A nanobody against RNA polymerase subunit H

The target is subunit H of the DNA-directed RNA polymerase from Candidatus Micrarchaeota, and the binder is a nanobody, numbered sequentially along its chain. All structures and changes in binding described here are computed, and none has been checked by experiment.

Target sequence: MTPADFHTSHFLVPKHEILAKSKHEEILTSLGVDAQKLPKIKLQDPQVKFLGAKDGDIVKITRKDPTKENIYYRLVVK

Starting nanobody: QVQLVESGGGSVQAGGSLRLSCAASGRTFSIAVYAWFRQAPGKERENVAVIRWEDGTTYYAESVKGRFTISRDNAKNTVYLQMNSLKPEDTAVYYCAAIGKTSDGSYAYGGYVYWGQGTQVTVSS

Computed backbone of the complex, before any changes:
């Protein structure tokens, strides 16, 4: 069984990526917001819990639809 | 190019303890997260414990909280799972797994591409 089959291996589940801290300022500047203005995702959420996410991480979420990739950012909170 | 080798599995009576080891070799500098998974006969593989290599942050499945402890030895590139107060329900093959970072240091769940061969843990009543 591959890692992609764990928990939520359904095709509709978006990819969740923990960003390196060194990328935080770049992303926030490009979005024109501070981190506290980002939508939130809870630390207990299975999509980030098993990545070892912690309070203050930024998660990049990539959702593919039939026409394009859509990219969203969320702040991990307790 | 990371290789993971588990050891420390075996048989123990309920209430006993075991310590699993996972020795990592190869390009281990690129590893963001190590984890233990387990799979019991007839059940889906489940995550048991996670450790973030950068700062040692840990997470546990609810079924093992307070009984299992994941830890690391940076010098040996080794991850441990201390399993205390073992129950028959803990009987499973235990796998060490790891997530590699991309070149910018980010990582995602699909990065669990490094897996050990598994070590059997059997807990008898």
């Amino acid at each position: 069984m591959t890692p992609a089959d764990f928990h939520t291996s359904h095709f509709l589940v978006p990819k969740h990526e923990i960003l390196a801290k060194s990328k935080h300022e770049e992303i926030l500047t490009s979005l024109g917001v501070d981190a506290q203005k980002l939508p939130k995702i809870k630390l207990q959420d299975p999509q980030v819990k098993f990545l070892g996410a912690k309070d203050g991480d930024i998660v990049k979420i990539t959702r593919k639809d039939p026409t394009k990739e859509n990219i969203y950012y969320r702040l991990v909170v307790k | 190019q990371v290789q993971l080798v588990e050891s420390g599995g075996g048989s123990v009576q309920a209430g006993g303890s075991l310590r699993l080891s996972c020795a990592a070799s190869g390009r281990t500098f690129s590893i963001a997260v190590y984890a233990w998974f387990r799979q019991a006969p007839g059940k889906e593989r489940e995550n048991v414990a996670v450790i973030r290599w950068e700062d040692g942050t840990t997470y546990y499945a609810e079924s093992v909280k307070g009984r299992f402890t994941i830890s690391r030895d940076n010098a040996k590139n080794t991850v441990y799972l201390q399993m205390n107060s073992l129950k028959p329900e803990d009987t499973a093959v235990y796998y060490c797994a790891a997530i590699g970072k991309t070149s910018d240091g980010s990582y995602a769940y699909g990065g669990y591409v490094y897996w050990g061969q598994g070590t059997q843990v059997t807990v008898s009543s």

At the start, the nanobody's CDR3 loop lies along the target strand from Lys15 to Ile18, with Tyr107 pairing backbone to backbone with target Ile18. Binder Asn47, Val50 and Tyr109 gather around Phe50 on a target helix. In CDR2, Arg52 and Asp55 form salt bridges with target Asp57 and Lys54, respectively.

The first design swaps Tyr109 to Ile, and computed binding goes down sharply. The tyrosine in CDR3 rests against target Phe6, Phe50 and Leu51, whereas the variant has no reliable placement. A shorter, branched side chain may be unable to fill the same space.

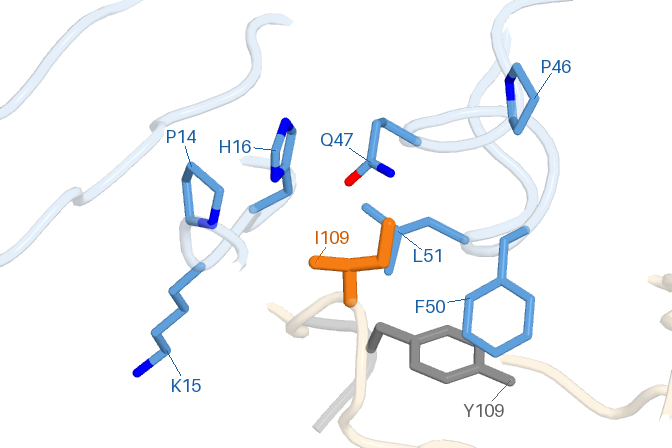
Tyr109 to Ile near target Phe50 and Leu51, with the old side chain gray, the new one orange and target residues blue. Dashes in these pictures mark polar contacts in a single prediction; the discussion ignores those that don't recur across predictions.

Ser106 to Ala together with Tyr109 to Trp is far inferior by the score. Alanine lacks the hydroxyl of Ser106, which hydrogen-bonds to the backbone of target Ala20, and tryptophan needs more room than tyrosine. The complex becomes uncertain, and either swap could be responsible.

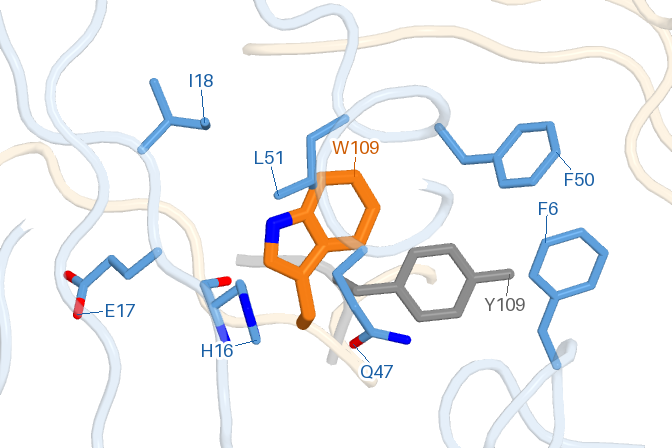
Tyr109 to Trp, overlaid on the earlier pose near target Phe6, Phe50 and Leu51.

With Asp104 to Trp, predicted binding is greatly reduced. This CDR3 aspartate sits near the like charge of target Glu17, so removing it might seem helpful. Yet no dependable pose emerges, perhaps because a large ring suits this polar spot poorly.

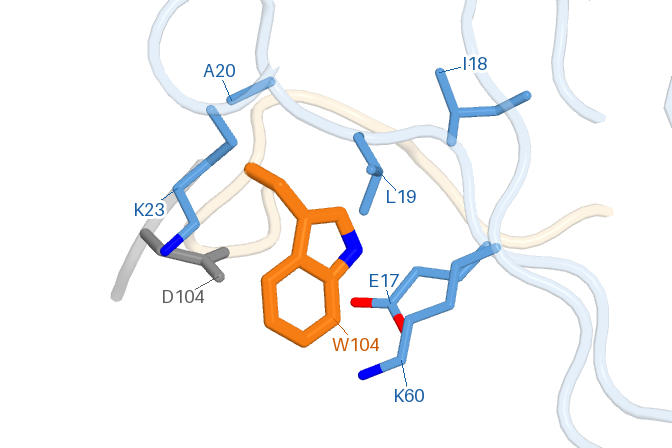
Asp104 to Trp, overlaid on the earlier pose near target Glu17 and Lys23.

Gly105 to Pro is predicted to bind much worse. The glycine only grazes target Ala20, so there is little contact to lose, but the variant cannot be placed with confidence. Proline restricts the backbone and may distort CDR3.

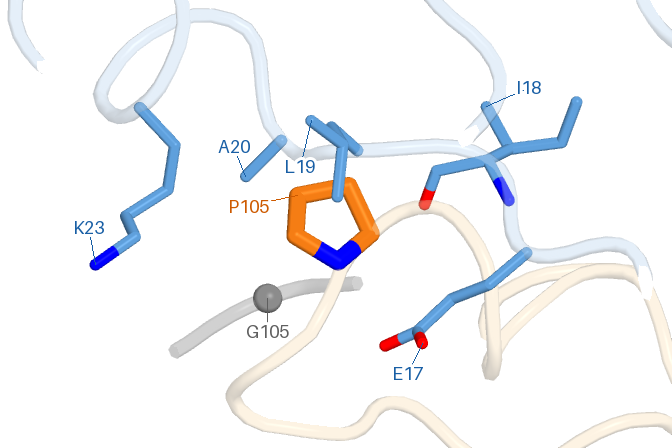
Gly105 to Pro, overlaid on the earlier pose near target Leu19 and Ala20.

Changing Gly105 to Ile also sends computed binding far down. The light touch on target Ala20 again gives way to an uncertain complex, suggesting that the difficulty extends beyond proline's ring.

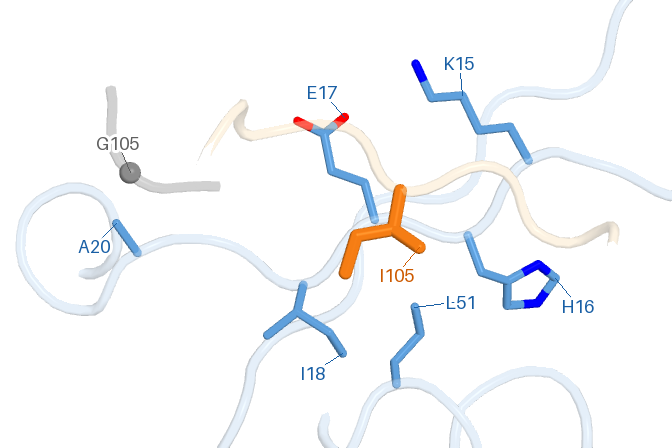
Gly105 to Ile, overlaid on the earlier pose near target Glu17 and Ala20.

The swap of Tyr109 to Asn improves predicted binding and becomes the running best. Asparagine gives up the tyrosine's contacts with target Phe6 and Phe50, keeps Leu51, and settles against Lys15 and His16. It hydrogen-bonds to the backbone of Pro14 and His16, and its own backbone pairs with His16. A small amide suits an exposed strand edge, and neither isoleucine nor tryptophan offers that chemistry.

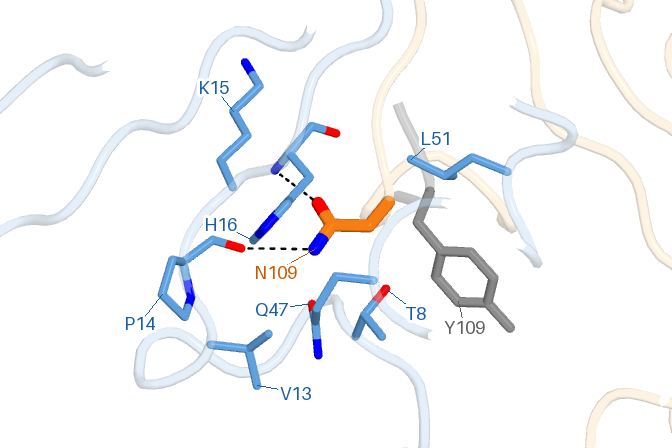
Tyr109 to Asn beside target Pro14, Lys15 and His16.

Ala108 to Ser is superior by the score and is carried forward. Both side chains lie against target Lys15 and Glu17, while binder Thr57 gains a contact with target Lys54. A small polar group may suit these charged neighbors, though the contacts give no clear explanation.

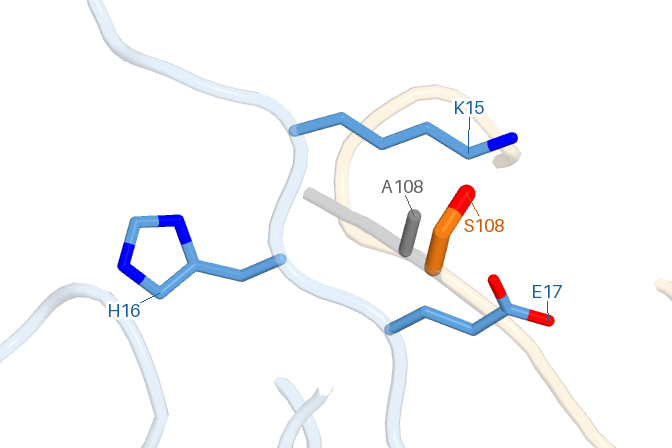
Ala108 to Ser beside target Lys15, His16 and Glu17.

When Tyr107 changes to Lys, computed binding drops steeply. Besides its backbone pairing, the tyrosine covers target Ile18 and Leu51 and hydrogen-bonds to the Leu51 backbone. The lysine variant finds no trustworthy pose, probably because a flexible, charged chain is a poor cover for this hydrophobic patch.

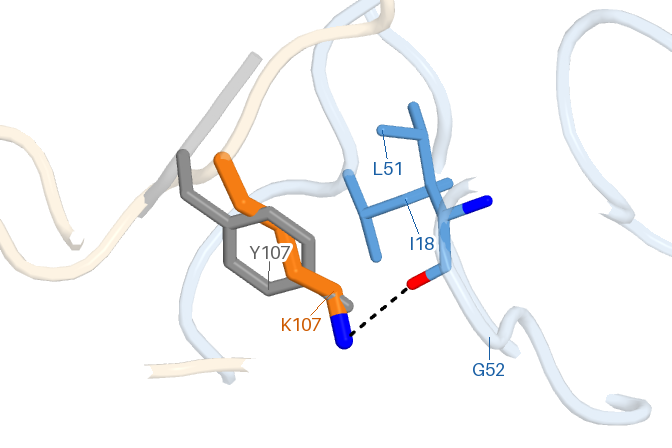
Tyr107 to Lys near target Ile18, Leu51 and Gly52.

Val50 to Gly, in CDR2, is predicted to bind much better and becomes the running best. The valine touches target Phe50, and glycine makes no lasting contact. Its neighbors rearrange, however: binder Tyr59 leaves target Leu43 and Ala53 to lie against Phe50 and hydrogen-bond to its backbone, and binder Ala61 also reaches Phe50. Removing the side chain seems to make room for the target's ring to nestle among them.

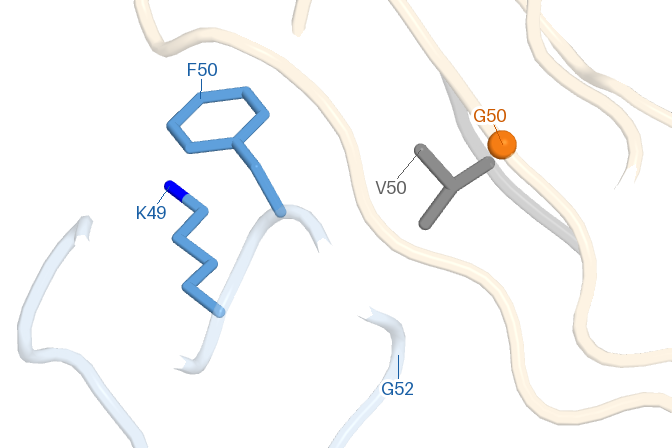
Val50 to Gly near target Lys49, Phe50 and Gly52.

For Gly105 to Ser, predicted binding is strongly reduced. Even this small side chain replaces the faint contact with target Ala20 with an unresolved pose. The loop may need a backbone shape that only glycine adopts easily.

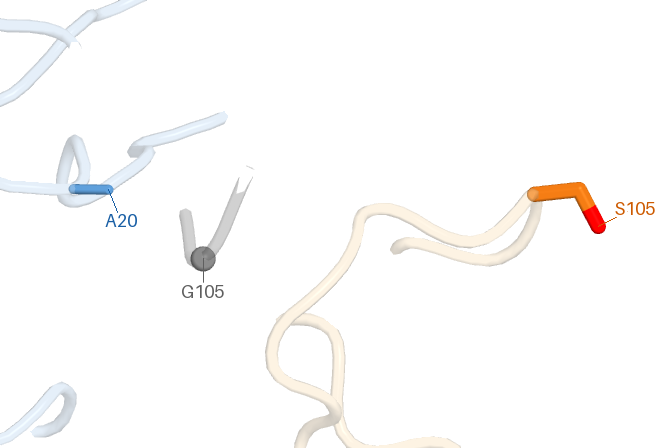
Gly105 to Ser, overlaid on the earlier pose beside target Ala20.

The next design combines Asp55 to Pro with Gly110 to Asn; computed binding goes up, and both swaps join the running best. Proline in CDR2 loses the salt bridge to target Lys54 but still touches that residue. Asn110 in CDR3 reaches target Lys15, where glycine had no regular partner, and binder Arg52 adds contact with target Gly52. Neither swap can be credited alone.

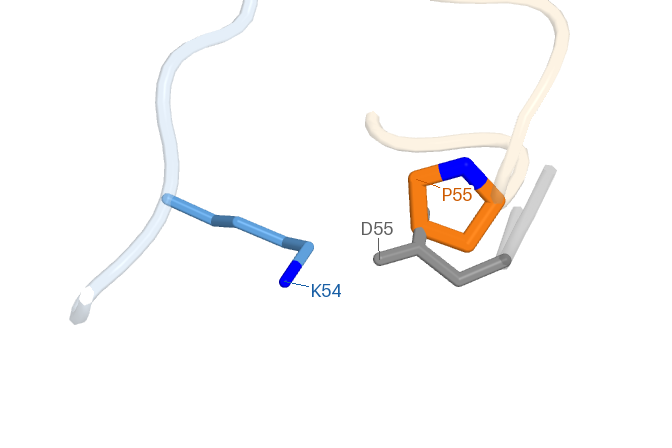
Asp55 to Pro beside target Lys54.

Gly105 to Leu is far inferior by the score. Where glycine skims target Ala20, leucine leaves the complex poorly defined, in keeping with a need for flexibility or a lack of space here.

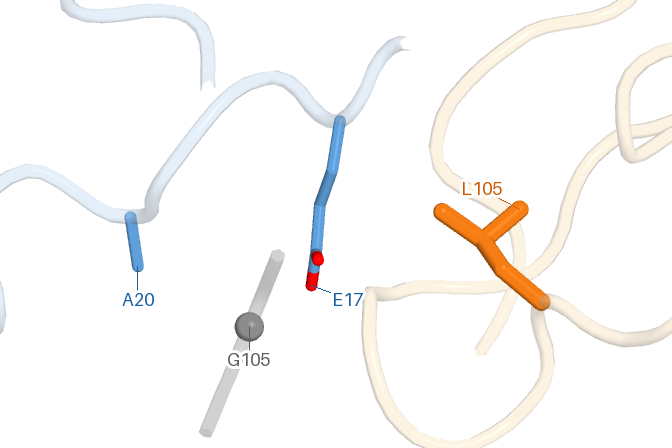
Gly105 to Leu, overlaid on the earlier pose near target Glu17 and Ala20.

Swapping Asn110 to Asp leaves predicted binding essentially unchanged, and asparagine stays. Both residues lie against target Lys15, and the added negative charge forms no salt bridge with it.

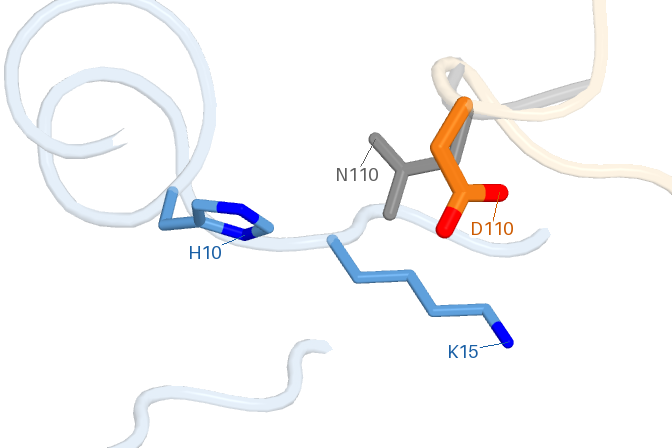
Asn110 to Asp near target His10 and Lys15.

Ile99 to Val with Tyr112 to Arg, both in CDR3, is predicted to bind about as well as the running best and is not kept. Valine meets target Phe50 and Leu51, where isoleucine only brushed Leu51. Tyr112 by now merely grazes Phe50, and arginine has no stable contact. Binder Val33 gains Leu51, and Ala35 and Phe37 gain Phe50, but Asn47 and Ala61 lose Phe50 and Pro55 loses Lys54. The gains and losses appear to cancel.

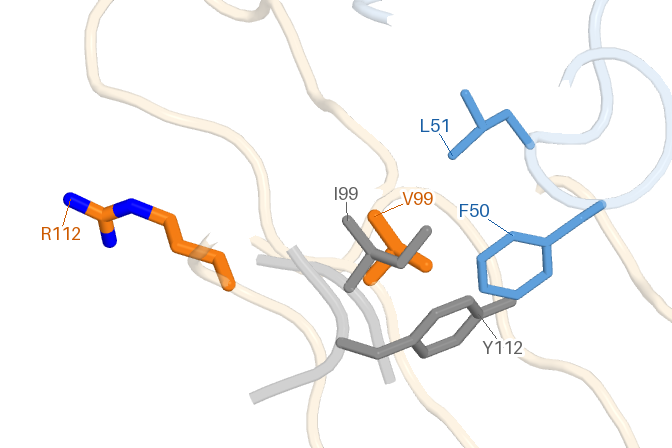
Ile99 to Val and Tyr112 to Arg near target Phe50 and Leu51.

With Ser108 to Arg, computed binding goes down heavily. Serine fits against target Lys15 and Glu17, but the arginine variant has no convincing pose. Although arginine could in principle pair with Glu17, it may be too long for a site that accepts alanine and serine, and Lys15 may repel it.

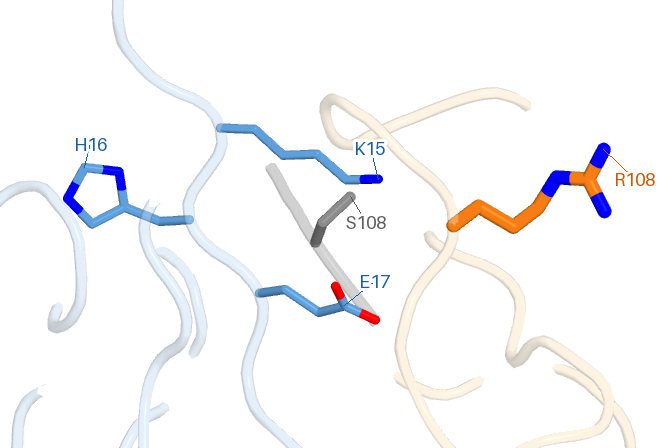
Ser108 to Arg, overlaid on the earlier pose near target Lys15 and Glu17.

Tyr112 to His is predicted to bind worse. The marginal contact with target Phe50 fades and the neighbors shift. Binder Val33 gains Leu51, and Phe37 and Ile99 gain Phe50, while Asn47 and Ala61 lose Phe50 and Arg52 loses its close fit against Gly52. Similar shifts accompany the neutral design containing Arg112, so they do not fully explain the decline.

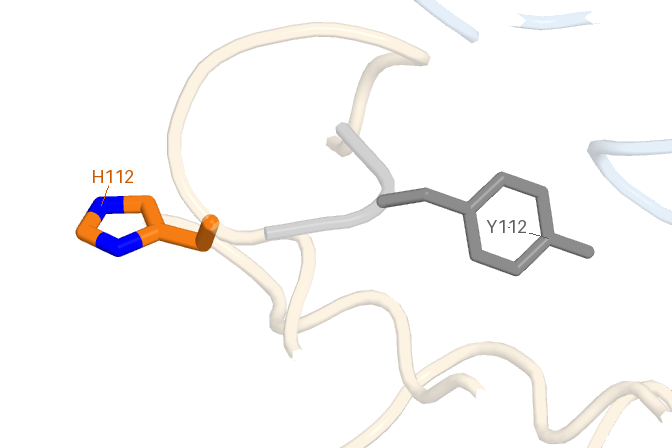
Tyr112 to His, with the old binder overlaid on the new pose and no target residue near enough to draw.

Asn110 to Glu makes no appreciable difference to predicted binding and is not adopted. Glutamate rests against target Lys15 as asparagine does, again without a salt bridge, so charge seems to matter little here.

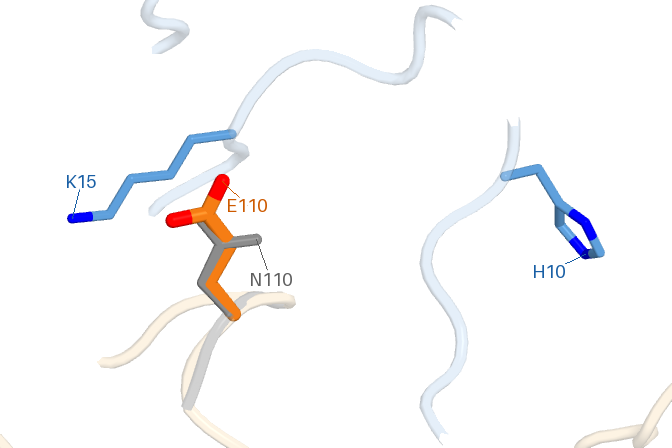
Asn110 to Glu near target His10 and Lys15.

The best design overall carries Val50 to Gly, Asp55 to Pro, Ala108 to Ser, Tyr109 to Asn and Gly110 to Asn. It is predicted to bind much better than the start, with a confidently modelled interface.

Final nanobody: QVQLVESGGGSVQAGGSLRLSCAASGRTFSIAVYAWFRQAPGKERENVAGIRWEPGTTYYAESVKGRFTISRDNAKNTVYLQMNSLKPEDTAVYYCAAIGKTSDGSYSNNGYVYWGQGTQVTVSS

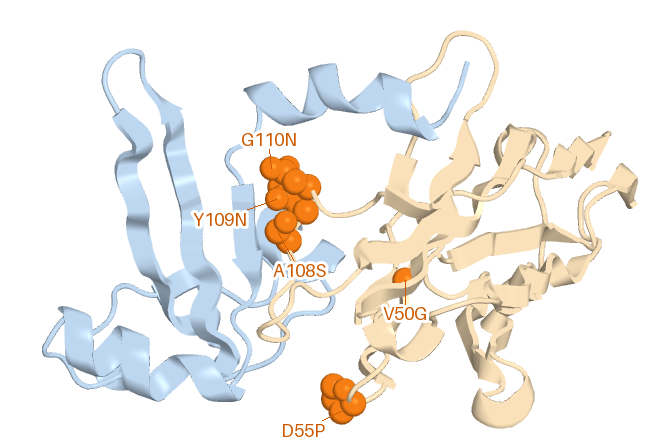
The final complex, with the target pale blue, the binder pale orange and the changed side chains as orange spheres.

Along the target stretch from Pro14 to Ala20, the predictions favor a CDR3 that hydrogen-bonds to the backbone through Ser106, Tyr107 and Asn109. They favor glycine at binder position 105, an aromatic ring at 107 over target Ile18 and Leu51, a small polar side chain at 108 and a small amide at 109. Position 110 accepts Asn, Asp or Glu. Around target Phe50, they favor glycine at binder position 50, with Asn47, Tyr59 and Ala61 supplying the contacts. Binder Arg52 and Glu62 form salt bridges with target Asp57 and Lys49, though neither was varied, while the bridge to Lys54 appears dispensable.

The predictions argue against every replacement tried for binder Gly105, and against tryptophan at 104, lysine at 107, arginine at 108, isoleucine at 109 and histidine at 112. On the whole, they favor hydrogen bonds along the target's strand and room for its Phe50 over added bulk.